# Shaping an antibody to a Leptospira OmpA-like domain

How can an antibody cover exposed hydrophobic side chains while accommodating the charged residues among them? That is the problem posed by this site on an OmpA-like domain-containing protein from Leptospira, where strands, loops and helices mix oily surfaces with arginines and glutamates.

Target sequence: MVESVVYFQAGESKLEHQQILKLKEWMSPFLNQNLDSVLLVGSADRSGNLAKNRKLVKERIQNIRQVLLSLGIDSQVLQSESLEPIFGRTAEERKLFRSVGIKLSISE

Starting antibody Fv: VH: QVQLVQSGAEVKKPGASVKVSCKASGYNFAVYAINWVRQAPGQGLEWMGLIILFFGYINYAQKLQGRVTMTTDTSTSTAYMELRSLRSDDTAVYYCARSENQSSFAYWGQGTLVTVSS VL: DIQMTQSPSSLSASVGDRVTITCKASQNIGIFLGWYQQKPGKAPKRLIYSADTLQSGVPSRFSGSGSGTEFTLTISNLQPEDFATYYCQQGNDYPITFGQGTKLEIK

Modelled complex:
Amino acid sequence: MVESVVYFQAGESKLEHQQILKLKEWMSPFLNQNLDSVLLVGSADRSGNLAKNRKLVKERIQNIRQVLLSLGIDSQVLQSESLEPIFGRTAEERKLFRSVGIKLSISE
Amino acid sequence: QVQLVQSGAEVKKPGASVKVSCKASGYNFAVYAINWVRQAPGQGLEWMGLIILFFGYINYAQKLQGRVTMTTDTSTSTAYMELRSLRSDDTAVYYCARSENQSSFAYWGQGTLVTVSS
Amino acid sequence: DIQMTQSPSSLSASVGDRVTITCKASQNIGIFLGWYQQKPGKAPKRLIYSADTLQSGVPSRFSGSGSGTEFTLTISNLQPEDFATYYCQQGNDYPITFGQGTKLEIK
């Protein structure tokens, strides 16, 4: 199982340049393999406005999706799930939940 | 359709451990929280904790901290709850439940009766 | 921990009646409240989530209201299948907590 996670600051959905480069570097060895699926799982912590947080989740997914498409990944293998904002009691938990997870399924 | 199917009833002695399984189907197992909730005979519902595999996140109810372990097996889409150092007041039906909207539980297993008696 | 207190603890009613069950939270929980029905030997069944949103497949005679610290489940036109135990549950903060339950019995 091949997985990566991209983290975001509170209220942010944009990727910094260094995050984009790291994502492309991580993805690079898999681009010439048979990708069955790429699952994007977006999340936000529950602090603040719920509707705004739901919008952040969708924007985070979209921003990661655009980077993967720019690498030539077929849109037909890209899947996404938007999680409802997650309650985090500590700052560390809230940071954990401000993320997009990427899960690759590769066949031989 | 989302289904949660639990292991069968257990009879245990005080001091032993029990491990209840919850096999999930019909959704992406790693992504959603699995909660464990128990109900002593004739009593209300008590939340025991949750696990979200995707985040590597676990939150145990404080009163059970140190006695409970929640784990998953992704290859079988199965969640496990182990309760150690059993006491007679641990006699209950144990449920697994999937969080919907992180605030409440739409999908429940059928329950597993664990009886702790000497 | 957030305490959830239900009123009444038990209640007798007749088929066709309208009943209300109240739930108080010890702290503001916003709208993160669920209502459950439980029959003997069965798992709880979610009726209402987010305080007032009816679960798909639940009859419209069930309704929920409230926010903050006070919440109400209303059952209109009681049917024989509605005699059960009802629980409220907050999902705002850990640990997740339930009310003590309200047993609804046939008069």
């Amino acid at each position: 199982m091949v997985e990566s996670v991209v983290y975001f600051q509170a209220g942010e959905s944009k990727l910094e340049h260094q995050q984009i480069l790291k994502l492309k570097e991580w993805m690079s060895p898999f681009l010439n393999q048979n990708l069955d699926s790429v699952l994007l799982v977006g999340s936000a912590d529950r602090s603040g406005n719920l509707a705004k947080n739901r919008k952040l989740v969708k924007e985070r997914i979209q921003n990661i999706r655009q980077v993967l498409l720019s690498l030539g990944i077929d849109s037909q293998v890209l899947q996404s799930e938007s999680l409802e904002p997650i309650f985090g009691r500590t700052a560390e938990e809230r940071k954990l939940f401000r993320s997009v997870g990427i899960k690759l399924s590769i066949s031989e | 359709q989302v289904q949660l199917v639990q292991s069968g009833a257990e009879v245990k002695k005080p001091g032993a451990s029990v491990k209840v399984s919850c096999k999930a189907s019909g959704y992406n197992f790693a992504v959603y929280a699995i909660n464990w909730v128990r109900q002593a005979p004739g009593q209300g519902l008590e939340w025991m904790g949750l696990i979200i595999l995707f985040f590597g996140y676990i939150n145990y109810a404080q009163k059970l901290q140190g006695r409970v372990t929640m784990t998953t097996d992704t290859s079988t889409s199965t969640a496990y709850m182990e309760l150690r150092s059993l006491r007679s007041d641990d006699t209950a039906v144990y449920y697994c439940a999937r969080s919907e909207n992180q605030s409440s539980f739409a999908y429940w297993g059928q329950g597993t009766l664990v009886t702790v008696s000497s | 921990d957030i305490q959830m207190t239900q009123s009444p603890s038990s209640l007798s009613a007749s088929v066709g009646d309208r009943v209300t069950i109240t739930c108080k939270a010890s702290q503001n929980i916003g709208i993160f409240l669920g209502w459950y029905q439980q029959k003997p030997g069965k798992a709880p069944k979610r009726l209402i989530y987010s305080a007032d949103t009816l679960q798909s497949g639940v009859p419209s005679r069930f309704s929920g209201s409230g926010s903050g610290t006070e919440f109400t489940l209303t059952i209109s036109n009681l049917q024989p299948e509605d005699f059960a135990t009802y629980y409220c549950q907050q999902g705002n903060d850990y640990p997740i907590t339930f009310g003590q339950g309200t047993k609804l019995e046939i008069k």

All structures and outcomes here are computed, with each change judged from a predicted interface rather than measured. Numbering runs sequentially along each chain, not by an antibody scheme. Each mutant is compared with the parent sequence, the best design up to that point.

## 1. Light-chain Y94S

Problem: What does light-chain Y94S, in CDR-L3, do?

Solution: Predicted affinity falls sharply. The parent's Tyr94 lies against target Phe87 and hydrogen-bonds to its backbone, while its own backbone bonds to target Arg89. With serine, no reliable binding arrangement emerges. Serine keeps a hydroxyl but probably lacks the necessary reach and ring surface.

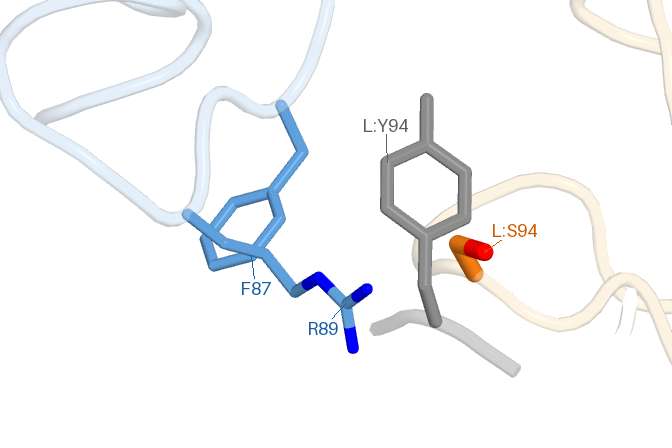
Light-chain Y94S near target Phe87 and Arg89, with the old side chain gray, the new one orange and target residues blue. Each close-up shows one of several predicted models, with close polar atoms joined by dashes; the description keeps to bonds found in a majority of the models.

## 2. Heavy-chain Q102G + light-chain Y94S

Problem: What happens when heavy-chain Q102G accompanies light-chain Y94S?

Solution: This mutant is predicted to bind far worse, with no dependable placement on the target. Gln102 in CDR-H3 only grazes target Arg46 and Glu84 in the parent. Since Y94S is so damaging alone, little can be learned about the glycine.

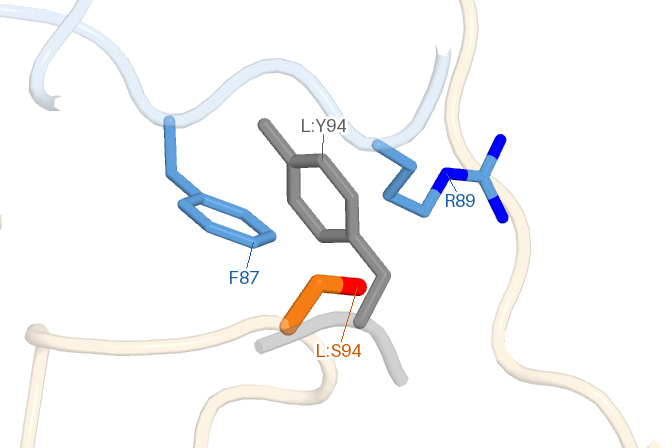
Light-chain Y94S beside target Phe87 and Arg89.

## 3. Heavy-chain N28H + N101Y + light-chain G91N

Problem: How does the antibody respond to heavy-chain N28H + N101Y + light-chain G91N?

Solution: Predicted affinity is much lower. In the parent, Asn28 skims target Leu39, Glu81 and Lys103, Asn101 rests on target Glu84, and Gly91's backbone bonds to target Arg46. All the replacements are larger, so crowding is possible, but the modelled complex is too uncertain to single one out.

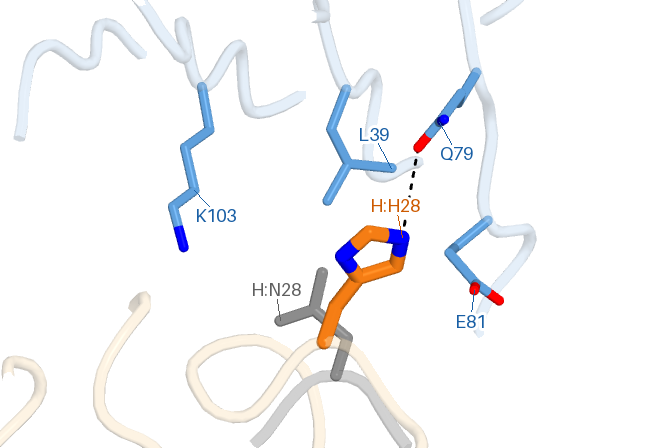
Heavy-chain N28H with target Leu39, Gln79, Glu81 and Lys103.

## 4. Heavy-chain F54W

Problem: What follows from enlarging a CDR-H2 ring through heavy-chain F54W?

Solution: Predicted affinity increases, and this mutant becomes the parent. Phe54 covers target Val41 and Gly101; tryptophan also reaches target Lys103. Glycine leaves the strand surface open, which probably suits a broad, flat ring. Heavy-chain Phe55 gains contact with target Ser43, although heavy-chain Tyr57 leaves target Leu96 and light-chain Tyr94 loses its bond to target Phe87.

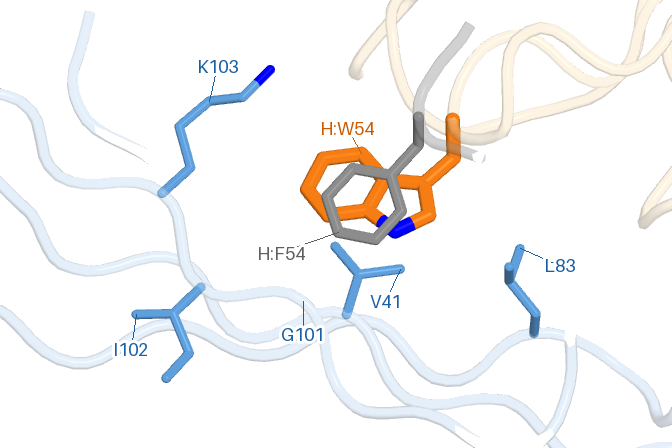
Heavy-chain F54W with target Val41, Leu83, Gly101, Ile102 and Lys103.

## 5. Heavy-chain F55I + N101M

Problem: What is the effect of heavy-chain F55I + N101M?

Solution: The mutant is predicted to bind much worse and cannot be placed reliably. The parent's Phe55 nestles among target Ser43, Ile86, Leu96 and Phe97, and Asn101 bonds to the backbone of target Glu84. Branched isoleucine may fill that space poorly, and methionine lacks asparagine's amide; either could be responsible.

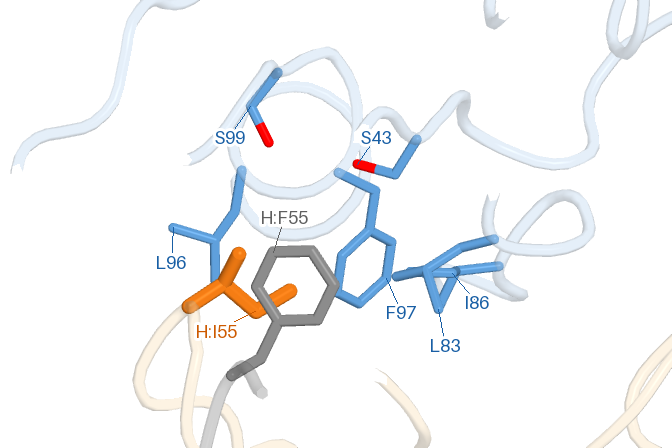
Heavy-chain F55I with target Ser43, Leu83, Ile86, Leu96, Phe97 and Ser99.

## 6. Light-chain G91S

Problem: What does adding a small side chain through light-chain G91S do?

Solution: Predicted affinity decreases. Ser91 makes a backbone hydrogen bond to target Arg46, which this parent's glycine only brushes. However, light-chain Asp93 and Tyr94 lose their polar links to target Arg89, and heavy-chain Tyr57 loses its bond to target Glu93. A local gain seems to come with a costly shift elsewhere.

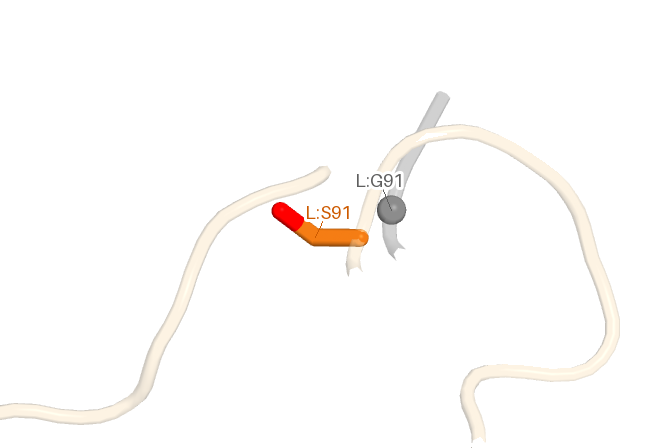
Light-chain G91S, with no target residue close enough to draw.

## 7. Heavy-chain Y57F + N101E + light-chain N92G

Problem: How does heavy-chain Y57F + N101E + light-chain N92G fare?

Solution: It is predicted to bind better, and all three changes carry forward. Phe57 gives up tyrosine's hydrogen bond to target Glu93 but packs against both Glu93 and Phe97. Glu101 rests on target Glu84 without asparagine's backbone bond, and Gly92, like Asn92, grazes target Arg46 and Phe87. Light-chain Tyr94 regains its bond to Phe87. Improved ring packing may help, but no change is isolated.

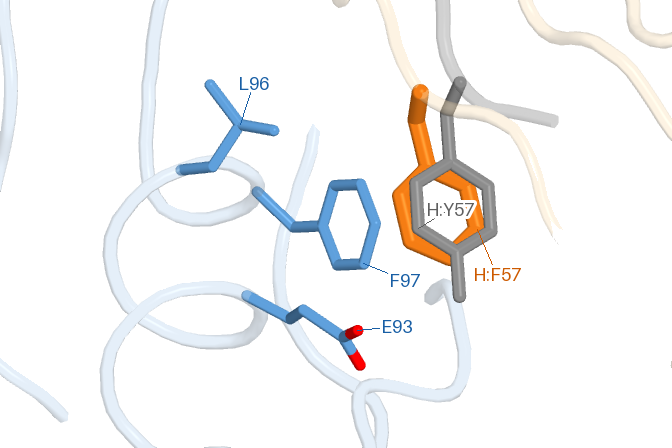
Heavy-chain Y57F beside target Glu93, Leu96 and Phe97.

## 8. Heavy-chain N28R

Problem: What does heavy-chain N28R do in CDR-H1?

Solution: Predicted affinity is higher, so Arg28 stays. Asparagine hardly reaches target Leu39 and Glu81. Arginine lies against both, forms a salt bridge with Glu81 and hydrogen-bonds to target Gln79. Its length and positive charge probably turn a loose edge into useful interface.

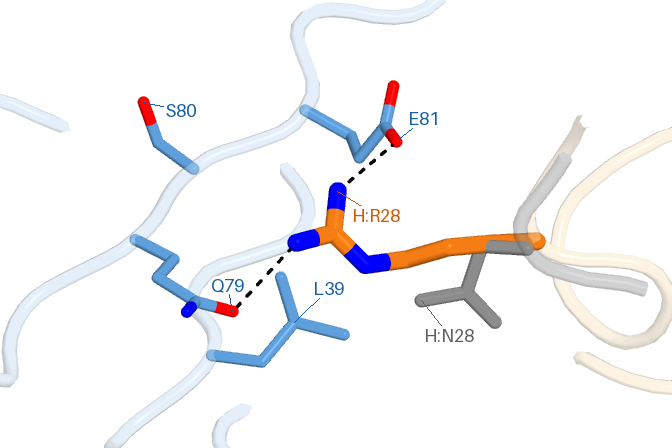
Heavy-chain N28R with target Leu39, Gln79, Ser80 and Glu81.

## 9. Heavy-chain A33E

Problem: What comes of heavy-chain A33E, also in CDR-H1?

Solution: Predicted affinity drops steeply. Neither residue steadily touches the target, though light-chain Tyr94 loses its bond to target Phe87. The contacts do not explain so large an effect; a bigger, charged side chain may disturb the antibody's own loop packing.

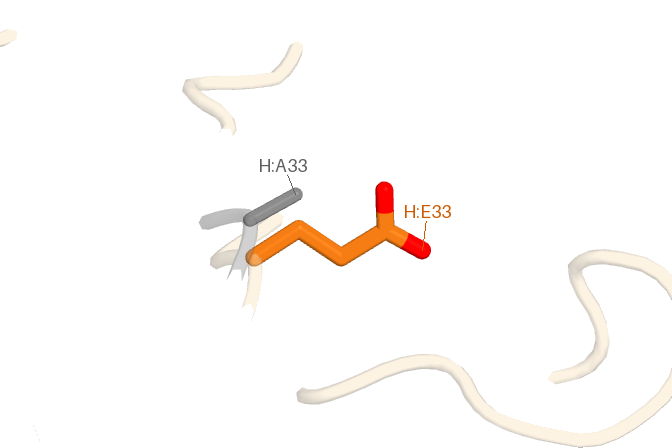
Heavy-chain A33E, with no target residue near enough to show.

## 10. Heavy-chain I52V + light-chain F32P

Problem: What results from heavy-chain I52V + light-chain F32P?

Solution: The pair is predicted to bind worse. Val52 grazes target Ile86 as isoleucine does, but Pro32 in CDR-L1 loses phenylalanine's packing on target Arg46. Heavy-chain Phe55 leaves target Leu83, and heavy-chain Glu101 sits near the like charge of target Glu84. Rings pair well with arginine, so losing Phe32 is a plausible but unseparated cause.

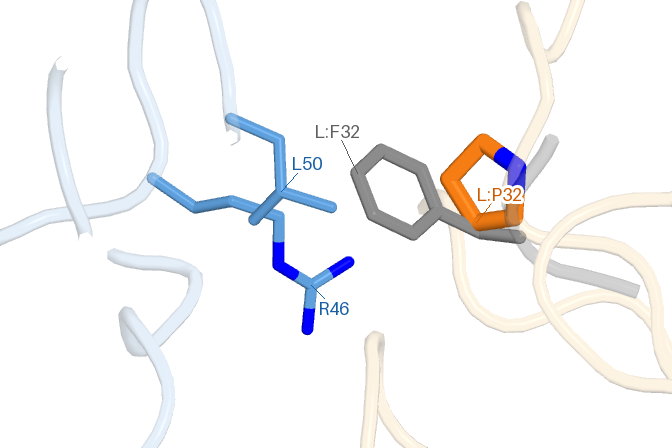
Light-chain F32P near target Arg46 and Leu50.

## 11. Heavy-chain W54N

Problem: How does heavy-chain W54N affect binding?

Solution: Predicted affinity is far lower, and the model finds no trustworthy complex. Small, polar asparagine presumably cannot cover target Val41, Gly101 and Lys103 as tryptophan does. Predicted binding here follows ring surface: tryptophan, then phenylalanine, then asparagine.

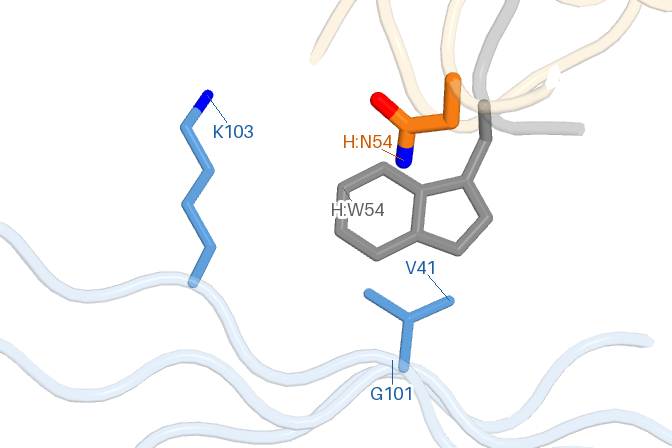
Heavy-chain W54N laid onto the parent's pose, with target Val41, Gly101 and Lys103.

## 12. Heavy-chain Q102G + light-chain I96Y

Problem: What happens with heavy-chain Q102G + light-chain I96Y?

Solution: Predicted affinity rises, and both changes join the parent. Glycine gives up Gln102's packing on target Leu50 and its bond to target Glu84, while neither Ile96 nor Tyr96 steadily contacts the target. Light-chain Phe32 now reaches Leu50, and heavy-chain Arg28 packs against target Gln79. Any benefit looks indirect, perhaps from loops settling differently, and cannot be assigned to either change.

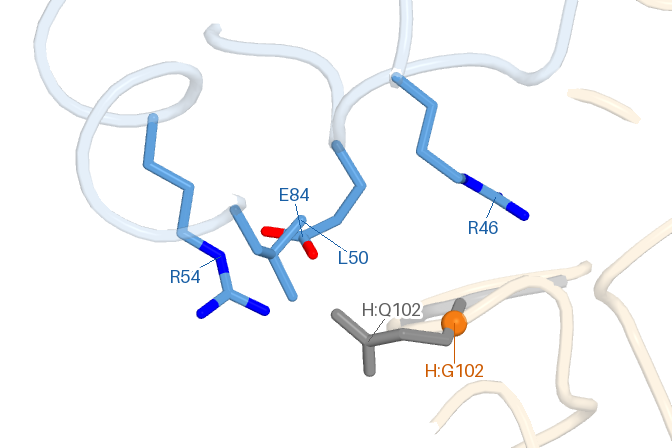
Heavy-chain Q102G with target Arg46, Leu50, Arg54 and Glu84.

## 13. Heavy-chain W54F + light-chain G91S

Problem: How do heavy-chain W54F + light-chain G91S behave together?

Solution: This mutant is predicted to bind worse. Phe54 touches the same target residues as tryptophan, and Ser91 keeps glycine's backbone bond to target Arg46, so these contacts explain little. The result does agree with mutants 4 and 6, which separately favor tryptophan and glycine.

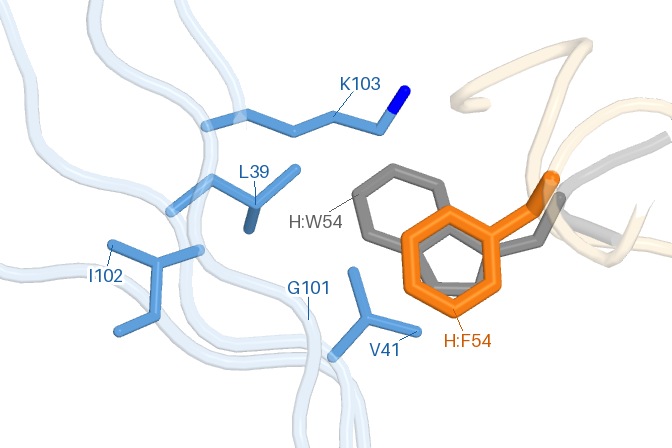
Heavy-chain W54F with target Leu39, Val41, Gly101, Ile102 and Lys103.

## 14. Light-chain D93P

Problem: What does light-chain D93P do in CDR-L3?

Solution: Predicted affinity goes down. Proline preserves aspartate's packing on target Phe87 but cannot form its salt bridge with target Arg89. That loss, perhaps with a stiffer backbone, apparently outweighs new contacts from heavy-chain Trp54 to target Leu83 and heavy-chain Gly102 to target Glu84.

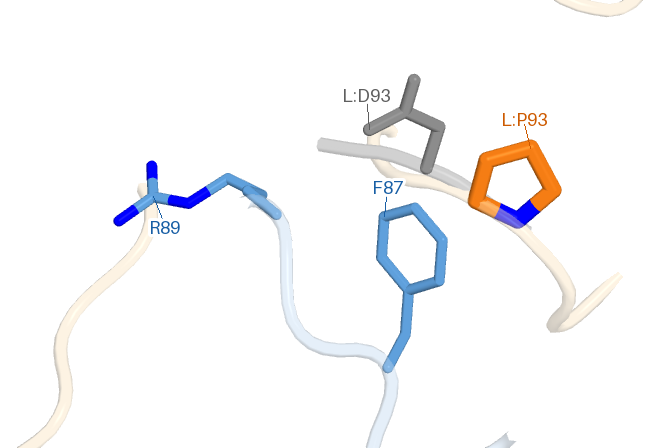
Light-chain D93P beside target Phe87 and Arg89.

## 15. Heavy-chain G102N + light-chain Y94L

Problem: What is the outcome of heavy-chain G102N + light-chain Y94L?

Solution: The antibody is predicted to bind far worse. Leu94 keeps the backbone bond to target Arg89 but trades tyrosine's packing and hydrogen bond at target Phe87 for contact with target Ile86. Asn102 brushes target Leu50 and Arg54 rather than Arg46 and Glu84. Hydrophobic bulk seems a poor substitute for tyrosine, though Asn102 may contribute.

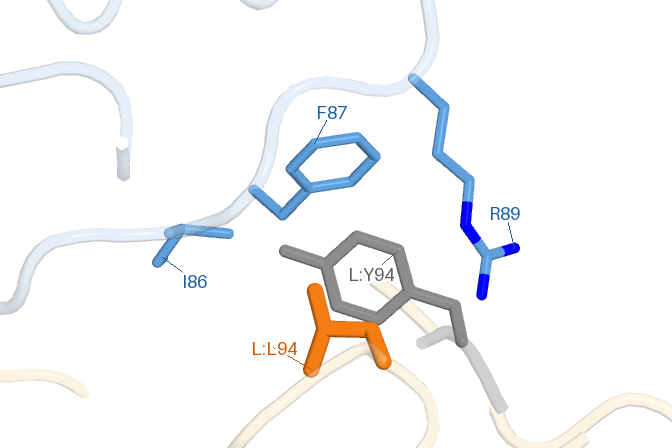
Light-chain Y94L with target Ile86, Phe87 and Arg89.

## 16. Heavy-chain L53Q + E100D

Problem: What follows from heavy-chain L53Q + E100D?

Solution: Predicted affinity is higher, and both changes are kept. Position 53 makes no steady target contact before or after, and either acid at 100 only grazes target Glu84. Elsewhere, heavy-chain Ile52 and Phe55 gain packing on target Ile86 and Leu83 respectively, and light-chain Gly92's backbone bonds to target Arg46, though light-chain Phe32 leaves target Leu50. The pair may act by repositioning other residues.

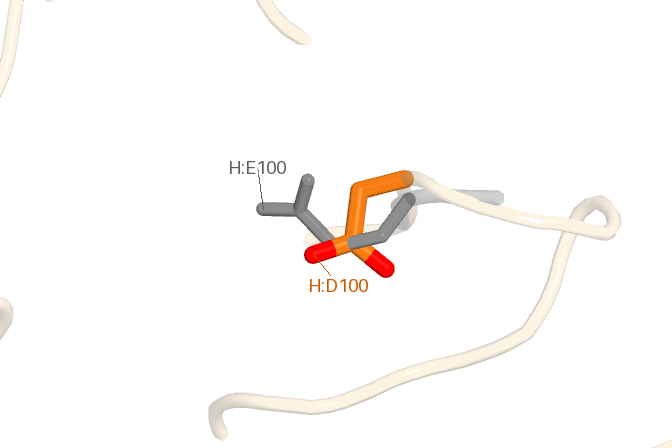
Heavy-chain E100D, with no target residue within drawing range.

## 17. Heavy-chain I52V + light-chain P95L

Problem: How does heavy-chain I52V + light-chain P95L compare with the parent?

Solution: Predicted affinity decreases greatly. The shorter Val52 loses target Ile86, and Leu95 loses proline's faint contact with target Arg89. Light-chain Gly92's bond to target Arg46 and Asp93's salt bridge with Arg89 also disappear. Proline may hold CDR-L3 in shape, but the changes are not tested separately.

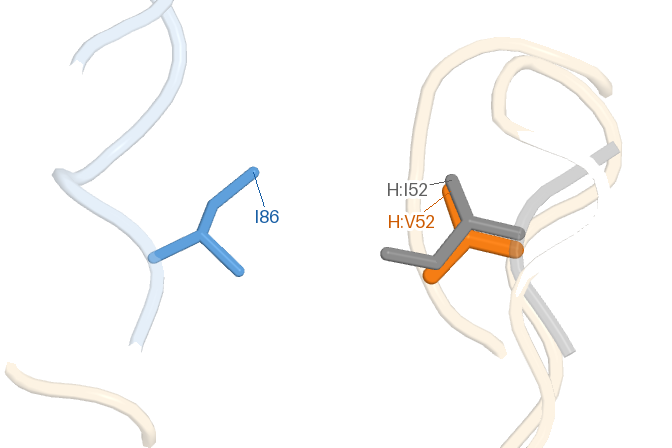
Heavy-chain I52V near target Ile86.

## 18. Heavy-chain D100I + light-chain Y94V

Problem: What does heavy-chain D100I + light-chain Y94V do?

Solution: It is predicted to bind much worse. Ile100, like aspartate, merely skims target Glu84. Val94 retains the backbone bond to target Arg89 but loses tyrosine's hold on target Phe87. Ile100 may share the cost, yet every mutant lacking Tyr94 shows a large predicted loss.

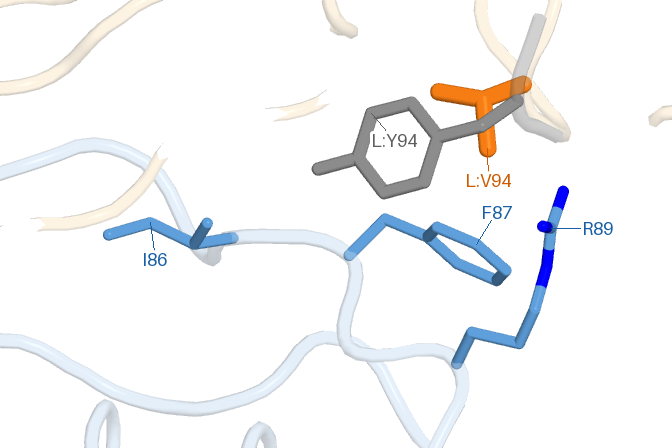
Light-chain Y94V with target Ile86, Phe87 and Arg89.

## The best design

Mutant 16 is the best overall, with a confidently modelled interface and far higher predicted affinity than the start. It carries heavy-chain N28R + L53Q + F54W + Y57F + E100D + N101E + Q102G and light-chain N92G + I96Y.

Final sequence: VH: QVQLVQSGAEVKKPGASVKVSCKASGYRFAVYAINWVRQAPGQGLEWMGLIIQWFGFINYAQKLQGRVTMTTDTSTSTAYMELRSLRSDDTAVYYCARSDEGSSFAYWGQGTLVTVSS VL: DIQMTQSPSSLSASVGDRVTITCKASQNIGIFLGWYQQKPGKAPKRLIYSADTLQSGVPSRFSGSGSGTEFTLTISNLQPEDFATYYCQQGGDYPYTFGQGTKLEIK

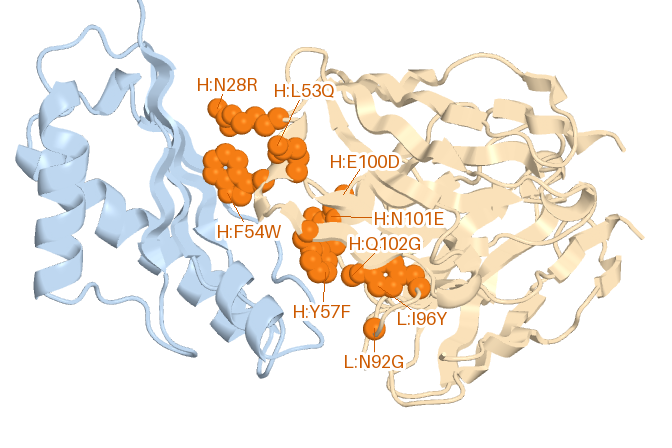
The final complex, with the target pale blue, the antibody pale orange and side chains that differ from the start as orange spheres.

## What this target wants

The predictions favor aromatic coverage from CDR-H2. Heavy-chain Trp54 spans target Val41, Gly101 and Lys103, while Phe55 and Phe57 cover the patch around target Ile86, Leu96 and Phe97. The evidence is clearest for tryptophan, since the other two positions change only in combinations.

They also favor light-chain Tyr94, whose ring and hydroxyl suit target Phe87, and complementary charges: heavy-chain Arg28 for target Glu81 and light-chain Asp93 for target Arg89. Around target Arg46, the favored design uses light-chain Phe32 and the backbones of Gly91 and Gly92.

The predictions argue against shrinking the aromatic anchors, removing the light-chain Asp93 charge, enlarging light-chain Gly91 or placing glutamate at heavy-chain 33. Less certainly, they favor keeping heavy-chain Ile52 and light-chain Pro95.